User: The target is Nuclear receptor 2C2-associated protein: MSLIELHEPIIKVSSTYQRDVKNFGKQFMTDNDDETCWNSDQGSPQSILINFEENEVCPKTLICMFQGGFAGKECEIKGFINDTWETITEFYPEDSNNLQSFPLNMTEVCSKFKIIFKSSTDFYGRIIIYKLDLQE

The starting nanobody, numbered sequentially: EVQLVESGGGLVQPGGSLRLSCAASGRTDSIFVMGWFRQAPGQEREFVALIAVSSGYTDYSDSAKGRFTISRDNAKNTVYLQMNSLKPEDTGVYFCAAGPARRRGLAYWGQGTQVTVSS

Backbone model:
Amino acid sequence: MSLIELHEPIIKVSSTYQRDVKNFGKQFMTDNDDETCWNSDQGSPQSILINFEENEVCPKTLICMFQGGFAGKECEIKGFINDTWETITEFYPEDSNNLQSFPLNMTEVCSKFKIIFKSSTDFYGRIIIYKLDLQE
Amino acid sequence: EVQLVESGGGLVQPGGSLRLSCAASGRTDSIFVMGWFRQAPGQEREFVALIAVSSGYTDYSDSAKGRFTISRDNAKNTVYLQMNSLKPEDTGVYFCAAGPARRRGLAYWGQGTQVTVSS
């Protein structure tokens, strides 16, 4: 079950290419359209903040579809637990366009998550994502 | 702004080969991906092949896989599509496209080059 579809959390991204949210914004990661995507600007790290507000959740799986050539390389997902950001899982995506699933090591609930792309398969640090989900 | 100019189209018999070229000029440092799309008469434009300019990652449609090869000459800001074992259903206008990855294709488009495969 998709927690993003169920709860419609607030999503923020670290950057958007040329600040052009109309064409490359965060909304294209969750619109269920495999031909639309978020494009970050240059630089590492890039990040996504997911805020479920008053809904506390315990996701079991992170789902991500990158553009090959612009995939996260060294990545982590953190949860905001006990007034601090705690690492849930480090993950290392394949450089491909395929839909990828990453099991999460989470045993508590929280309402805020941060996905950090410490590096990218792109030399300039750019990240491109067609689909992002958290599933229980 | 980016300009894209395609060349290399033509008439060829089934089983033949063609090599398409697409030269990019202008603000080419803002190009993330380059690729090829095609459009047959009366049909919607369809994806053929794509290359990520920094990493060299390539992707192909099912119809192109095994027969077509996309490559890039970074020094010339040019991409190529080597098309082998051509079939009549490959007939159409082939468009070069470039930019960030996008809904309904890419941000910059060439004018297209005609490929006709007929016996």

All structures and binding effects here are computed, not measured. What does the binder edit S55R do?

Expert: S55R is computed to be strongly unfavorable. In CDR2, S55 only grazes target G69 and T121, and with arginine the model finds no reliable binding pose. The long, charged side chain may not fit there.

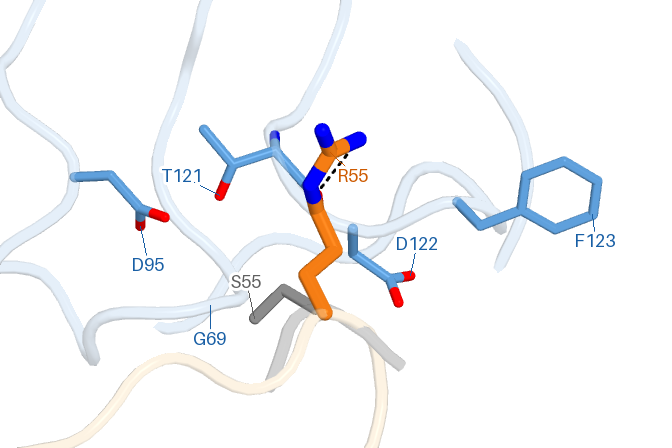
S55R near target G69, D95 and T121, with the old side chain gray, the new one orange and target residues blue. Throughout, dashed lines are the polar contacts of just the one model drawn; the text follows the consensus of the predictions, so the two can differ.

User: What about L50Q, S55G and D59N together?

Expert: That variant is less likely to bind than the start, by the model, and its placement is uncertain. These CDR2 residues originally just brush the target: L50 at Q67, S55 at G69 and T121, and D59 at N97. Such light contacts do not explain the loss.

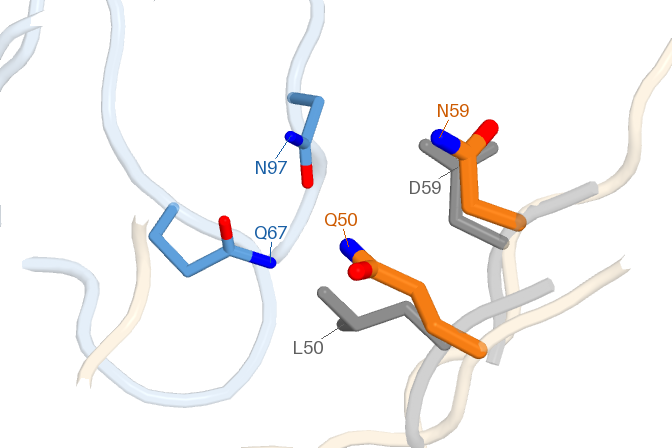
L50Q and D59N beside target Q67 and N97.

User: And F32I?

Expert: The model makes binding far less likely. F32, in CDR1, rests against target Y17, F70, R126 and I128, while the isoleucine variant has no dependable pose. This largely aromatic patch seems to need a flat ring more than hydrophobicity alone.

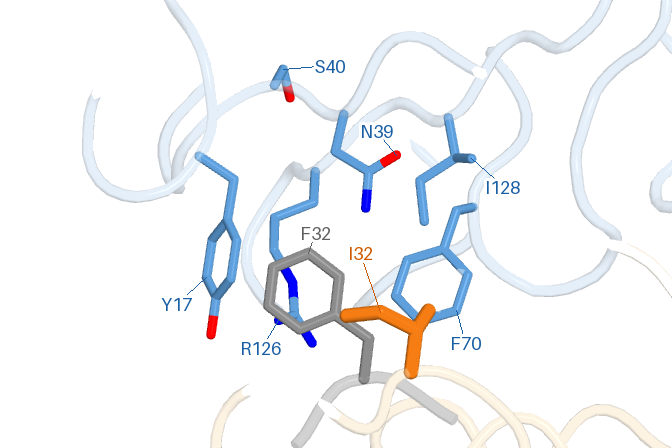
F32I among target Y17, F70, R126 and I128.

User: How do Y57F, R102L and R103K fare?

Expert: Together they are computed to be favorable, giving a new best design so far. In CDR2, F57 gives up tyrosine's hydrogen bonds to target N97 but lies against G68, G69, D95, S96 and N97. In CDR3, L102 loses arginine's contacts with target N23 and F24. K103 bonds to the target's D34 backbone and meets E35 and Y130, where arginine only skimmed E35.

Elsewhere, the backbone of binder P100 gains a hydrogen bond to target N39, while some packing on target F70 and I128 disappears. No single edit can take the credit.

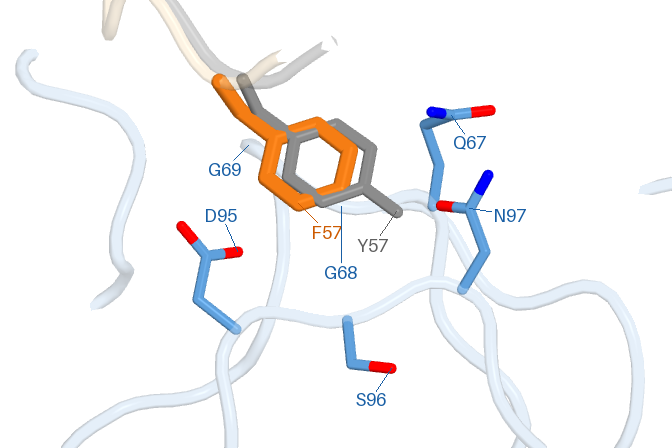
Y57F against target G68, G69 and D95 to N97.

User: With those carried forward, what do F32L, V33F and L106P do?

Expert: They make binding much less likely, by the model, and no trustworthy pose remains. Beforehand, F32 sits on target Y17, F70 and R126, its neighbor V33 on Q67, and CDR3's L106 on N23 and F24. The lost ring, added bulk or proline's backbone constraint could each be responsible.

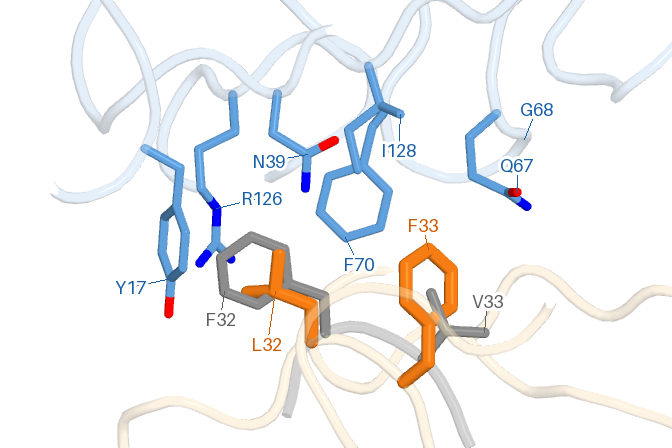
F32L and V33F near target Y17, Q67, F70 and R126.

User: What happens with F32R and R104H?

Expert: The pair is computed to be highly unfavorable, leaving the complex unresolved. It puts a positive charge where F32 meets target Y17, F70 and R126, and removes the CDR3 arginine that forms a salt bridge with target D33. Either could hurt.

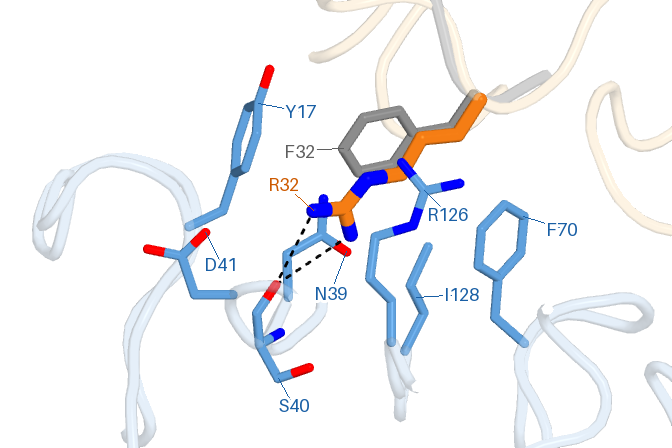
F32R beside target Y17, F70 and R126.

User: And L50R, F57S and P100S?

Expert: By the model, this variant is far less likely to bind, and it cannot be placed reliably. L50 only brushes target Q67 and N97, but F57 covers the target loops at G68 and D95, and P100 nestles against Y17 and F24. Two small serines probably sacrifice that packing, though the arginine may also interfere.

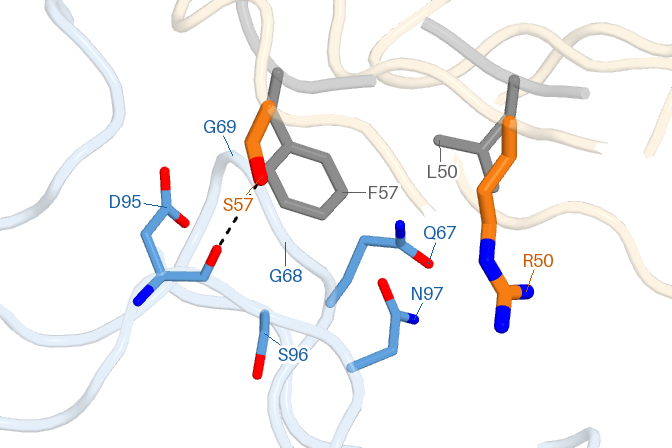
F57S and L50R near target Q67, G68 and N97.

User: What does the trial of F32I with F57L show?

Expert: The computed effect is very unfavorable. Aliphatic side chains replace the rings facing target Y17 and F70 at one site and G68 and N97 at the other, and no convincing pose emerges. F32I is already damaging alone, so this says little about F57L.

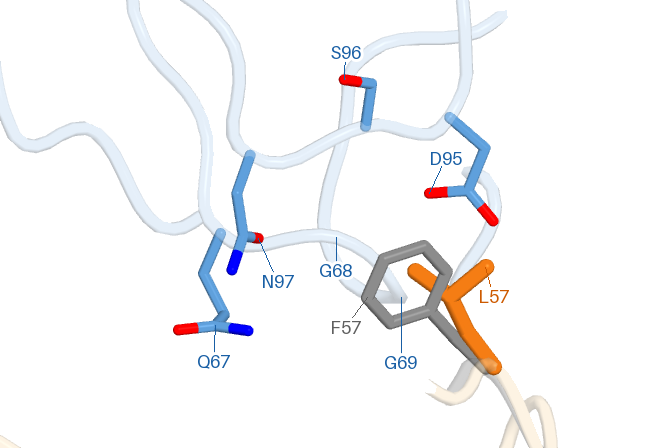
F57L laid onto the earlier design's pose, by target G68, G69 and D95 to N97.

User: How about F57L with K103R?

Expert: Binding again becomes much less likely in the model, with no settled pose. Leucine may cover target G68, G69 and D95 to N97 less well than a flat ring. However, K103's contacts with target D34, E35 and Y130 are also at stake.

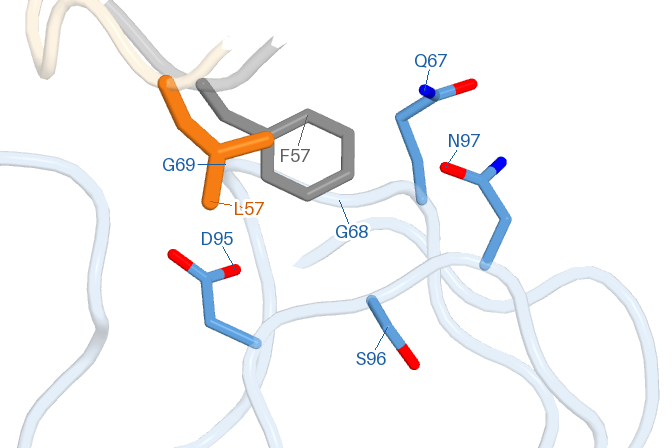
F57L facing target G68, G69 and D95 to N97.

User: What comes of F32Y, S54Y and R104H?

Expert: They are computed to be strongly unfavorable, and the binder's position becomes uncertain. Position 32 gains a hydroxyl near target Y17, F70 and R126. CDR2's S54, lightly touching target D122, F123, Y124 and R126, becomes bulky, and target D33 loses its arginine partner. These effects cannot be separated.

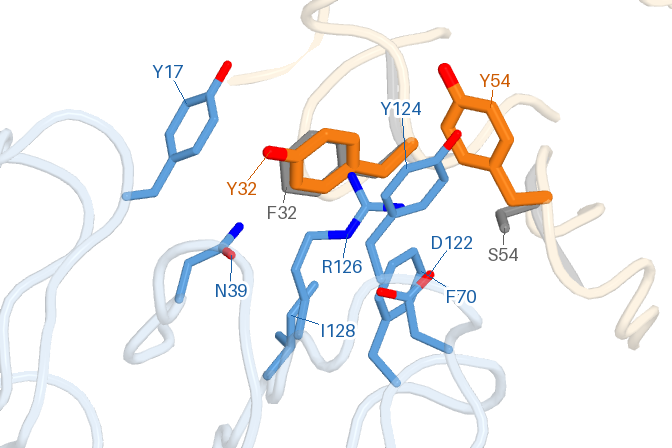
F32Y and S54Y near target Y17, F70, D122 and R126.

User: And S55N?

Expert: This variant is more likely to bind, by the model, and becomes the best design so far. Where serine hardly reaches the target, asparagine hydrogen-bonds to D95 and the T121 backbone and packs against G69 and F123. Its short amide appears to suit a polar site where arginine fares badly. The gain comes despite binder R104 losing its salt bridge to target D33.

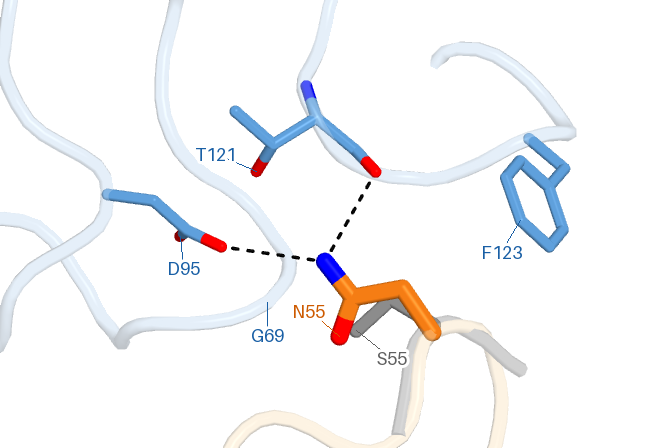
S55N among target G69, D95, T121 and F123.

User: Keeping N55, what do A52G and S54G do?

Expert: Their computed effect is heavily unfavorable. Position 52 loses its faint contact with target G68 to F70, and position 54 its hydrogen bonds to target D122 and the F123 backbone. Binder N55 trades its bonds to target D95 and T121 for G69 and D122, while binder V53 gains a backbone bond to target R126. Two glycines may let CDR2 loosen and shift.

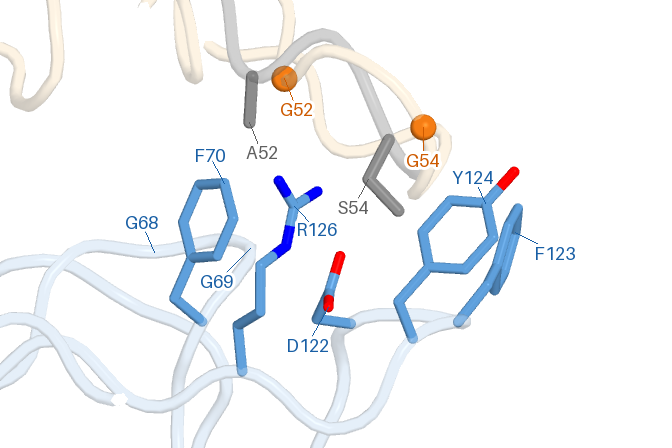
S54G and A52G near target G69, F70, D122 and F123.

User: What about F57Y with K103R?

Expert: The combination is computed to be favorable and is now the best design so far. Y57 keeps the packing on target G68, D95, S96 and N97 and adds a hydrogen bond to the N97 backbone. R103 touches only target T36, whereas lysine also reaches E35 and C37. Binder S54 switches its hydrogen bonding to the target's G69 backbone and leans on F70 and D122. The tyrosine hydroxyl plausibly helps, but neither edit is tested alone.

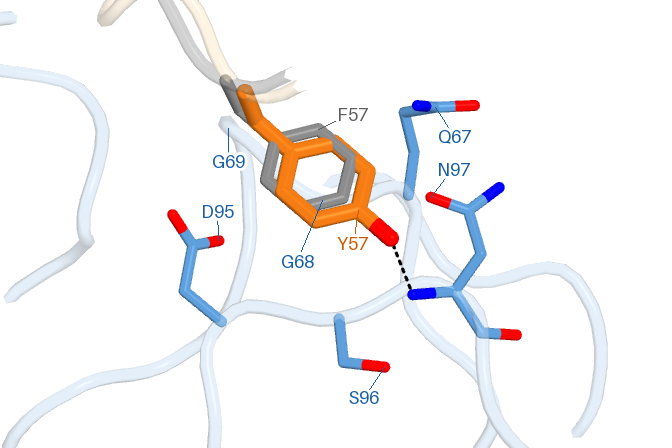
F57Y alongside target G68 and D95 to N97.

User: From that design, what does P100D do?

Expert: It leaves the nanobody far less likely to bind, by the model. Proline packs against target Y17 and F24, with a backbone hydrogen bond to N39, and aspartate retains only the F24 contact. A carboxylate probably suits this aromatic surface poorly, and proline may also brace CDR3.

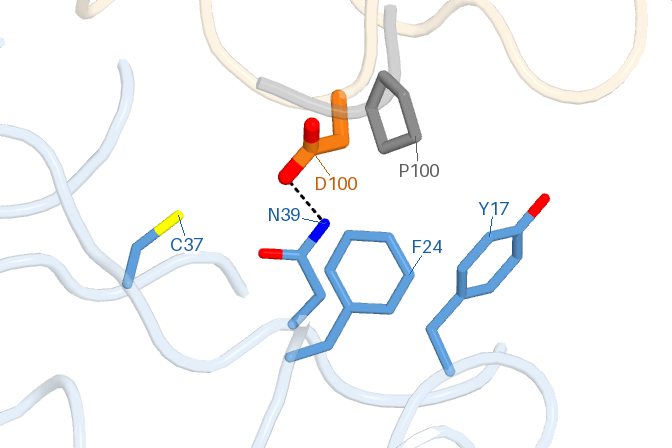
P100D near target Y17, F24 and N39.

User: And S54F with P100L?

Expert: This trial is computed to be very unfavorable, with no credible pose. Phenylalanine may crowd the space serine occupies by target G69, F70 and D122. Leucine is hydrophobic but lacks proline's rigid shape against target Y17 and F24. Either edit could account for the result.

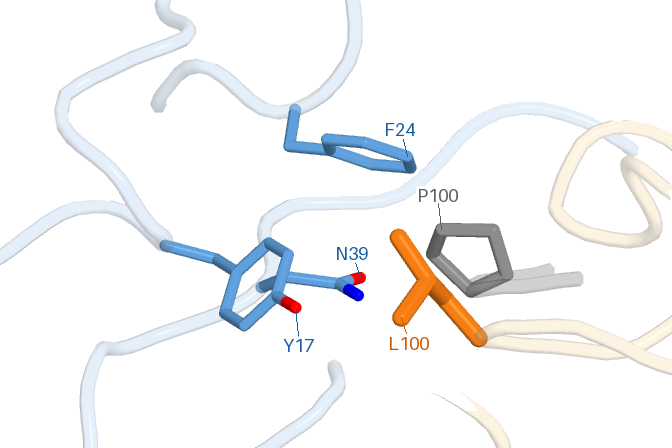
P100L beside target Y17, F24 and N39.

User: What is the effect of A101G?

Expert: The model rates binding as much less likely. A101, in CDR3, merely grazes target C37, and glycine makes no lasting contact. That hardly explains so large a drop, though added loop flexibility might.

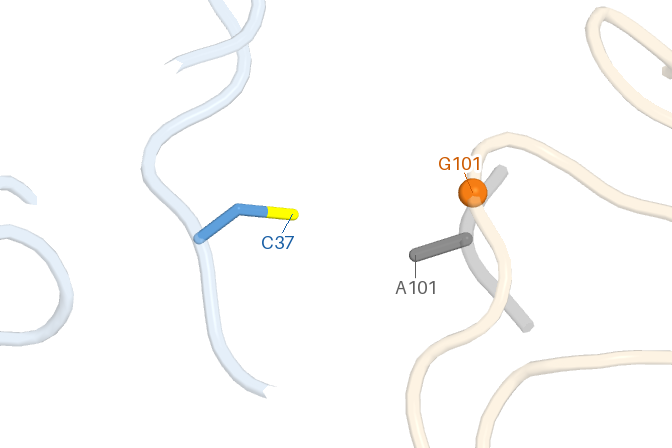
A101G next to target C37.

User: Which design is best overall, and what does this target want?

Expert: The best is the design from the F57Y and K103R trial: EVQLVESGGGLVQPGGSLRLSCAASGRTDSIFVMGWFRQAPGQEREFVALIAVSNGYTDYSDSAKGRFTISRDNAKNTVYLQMNSLKPEDTGVYFCAAGPALRRGLAYWGQGTQVTVSS

By the model, it is far more likely to bind than the start, and its interface is confidently predicted. Positions 57 and 103 are back to their original residues, so only S55N and R102L distinguish it.

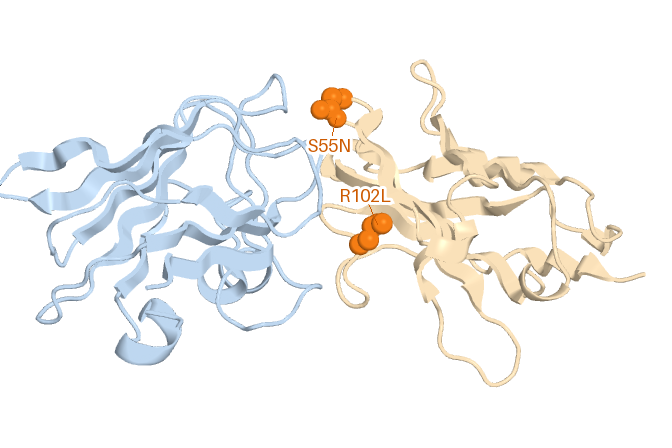
The whole final complex, with the target pale blue, the binder pale orange and side chains that differ from the start as orange spheres.

The predictions favor a binder with rings at three positions: phenylalanine at 32 against target Y17, F70 and R126, tyrosine or phenylalanine at 57 across G68 and D95 to N97, and proline at 100 against Y17 and F24. They also favor compact polar side chains in CDR2, with asparagine at 55 bonding to target D95 and T121, and serine at 54 beside G69 and D122. Binder V33, R103 and L106 add packing on target Q67, T36, and N23 and F24, respectively.

Single edits argue against isoleucine at 32, arginine at 55, aspartate at 100 and glycine at 101. Combined edits suggest, less firmly, avoiding other replacements of F32 or P100, nonaromatic residues at 57, bulk at 54 and extra glycines in CDR2.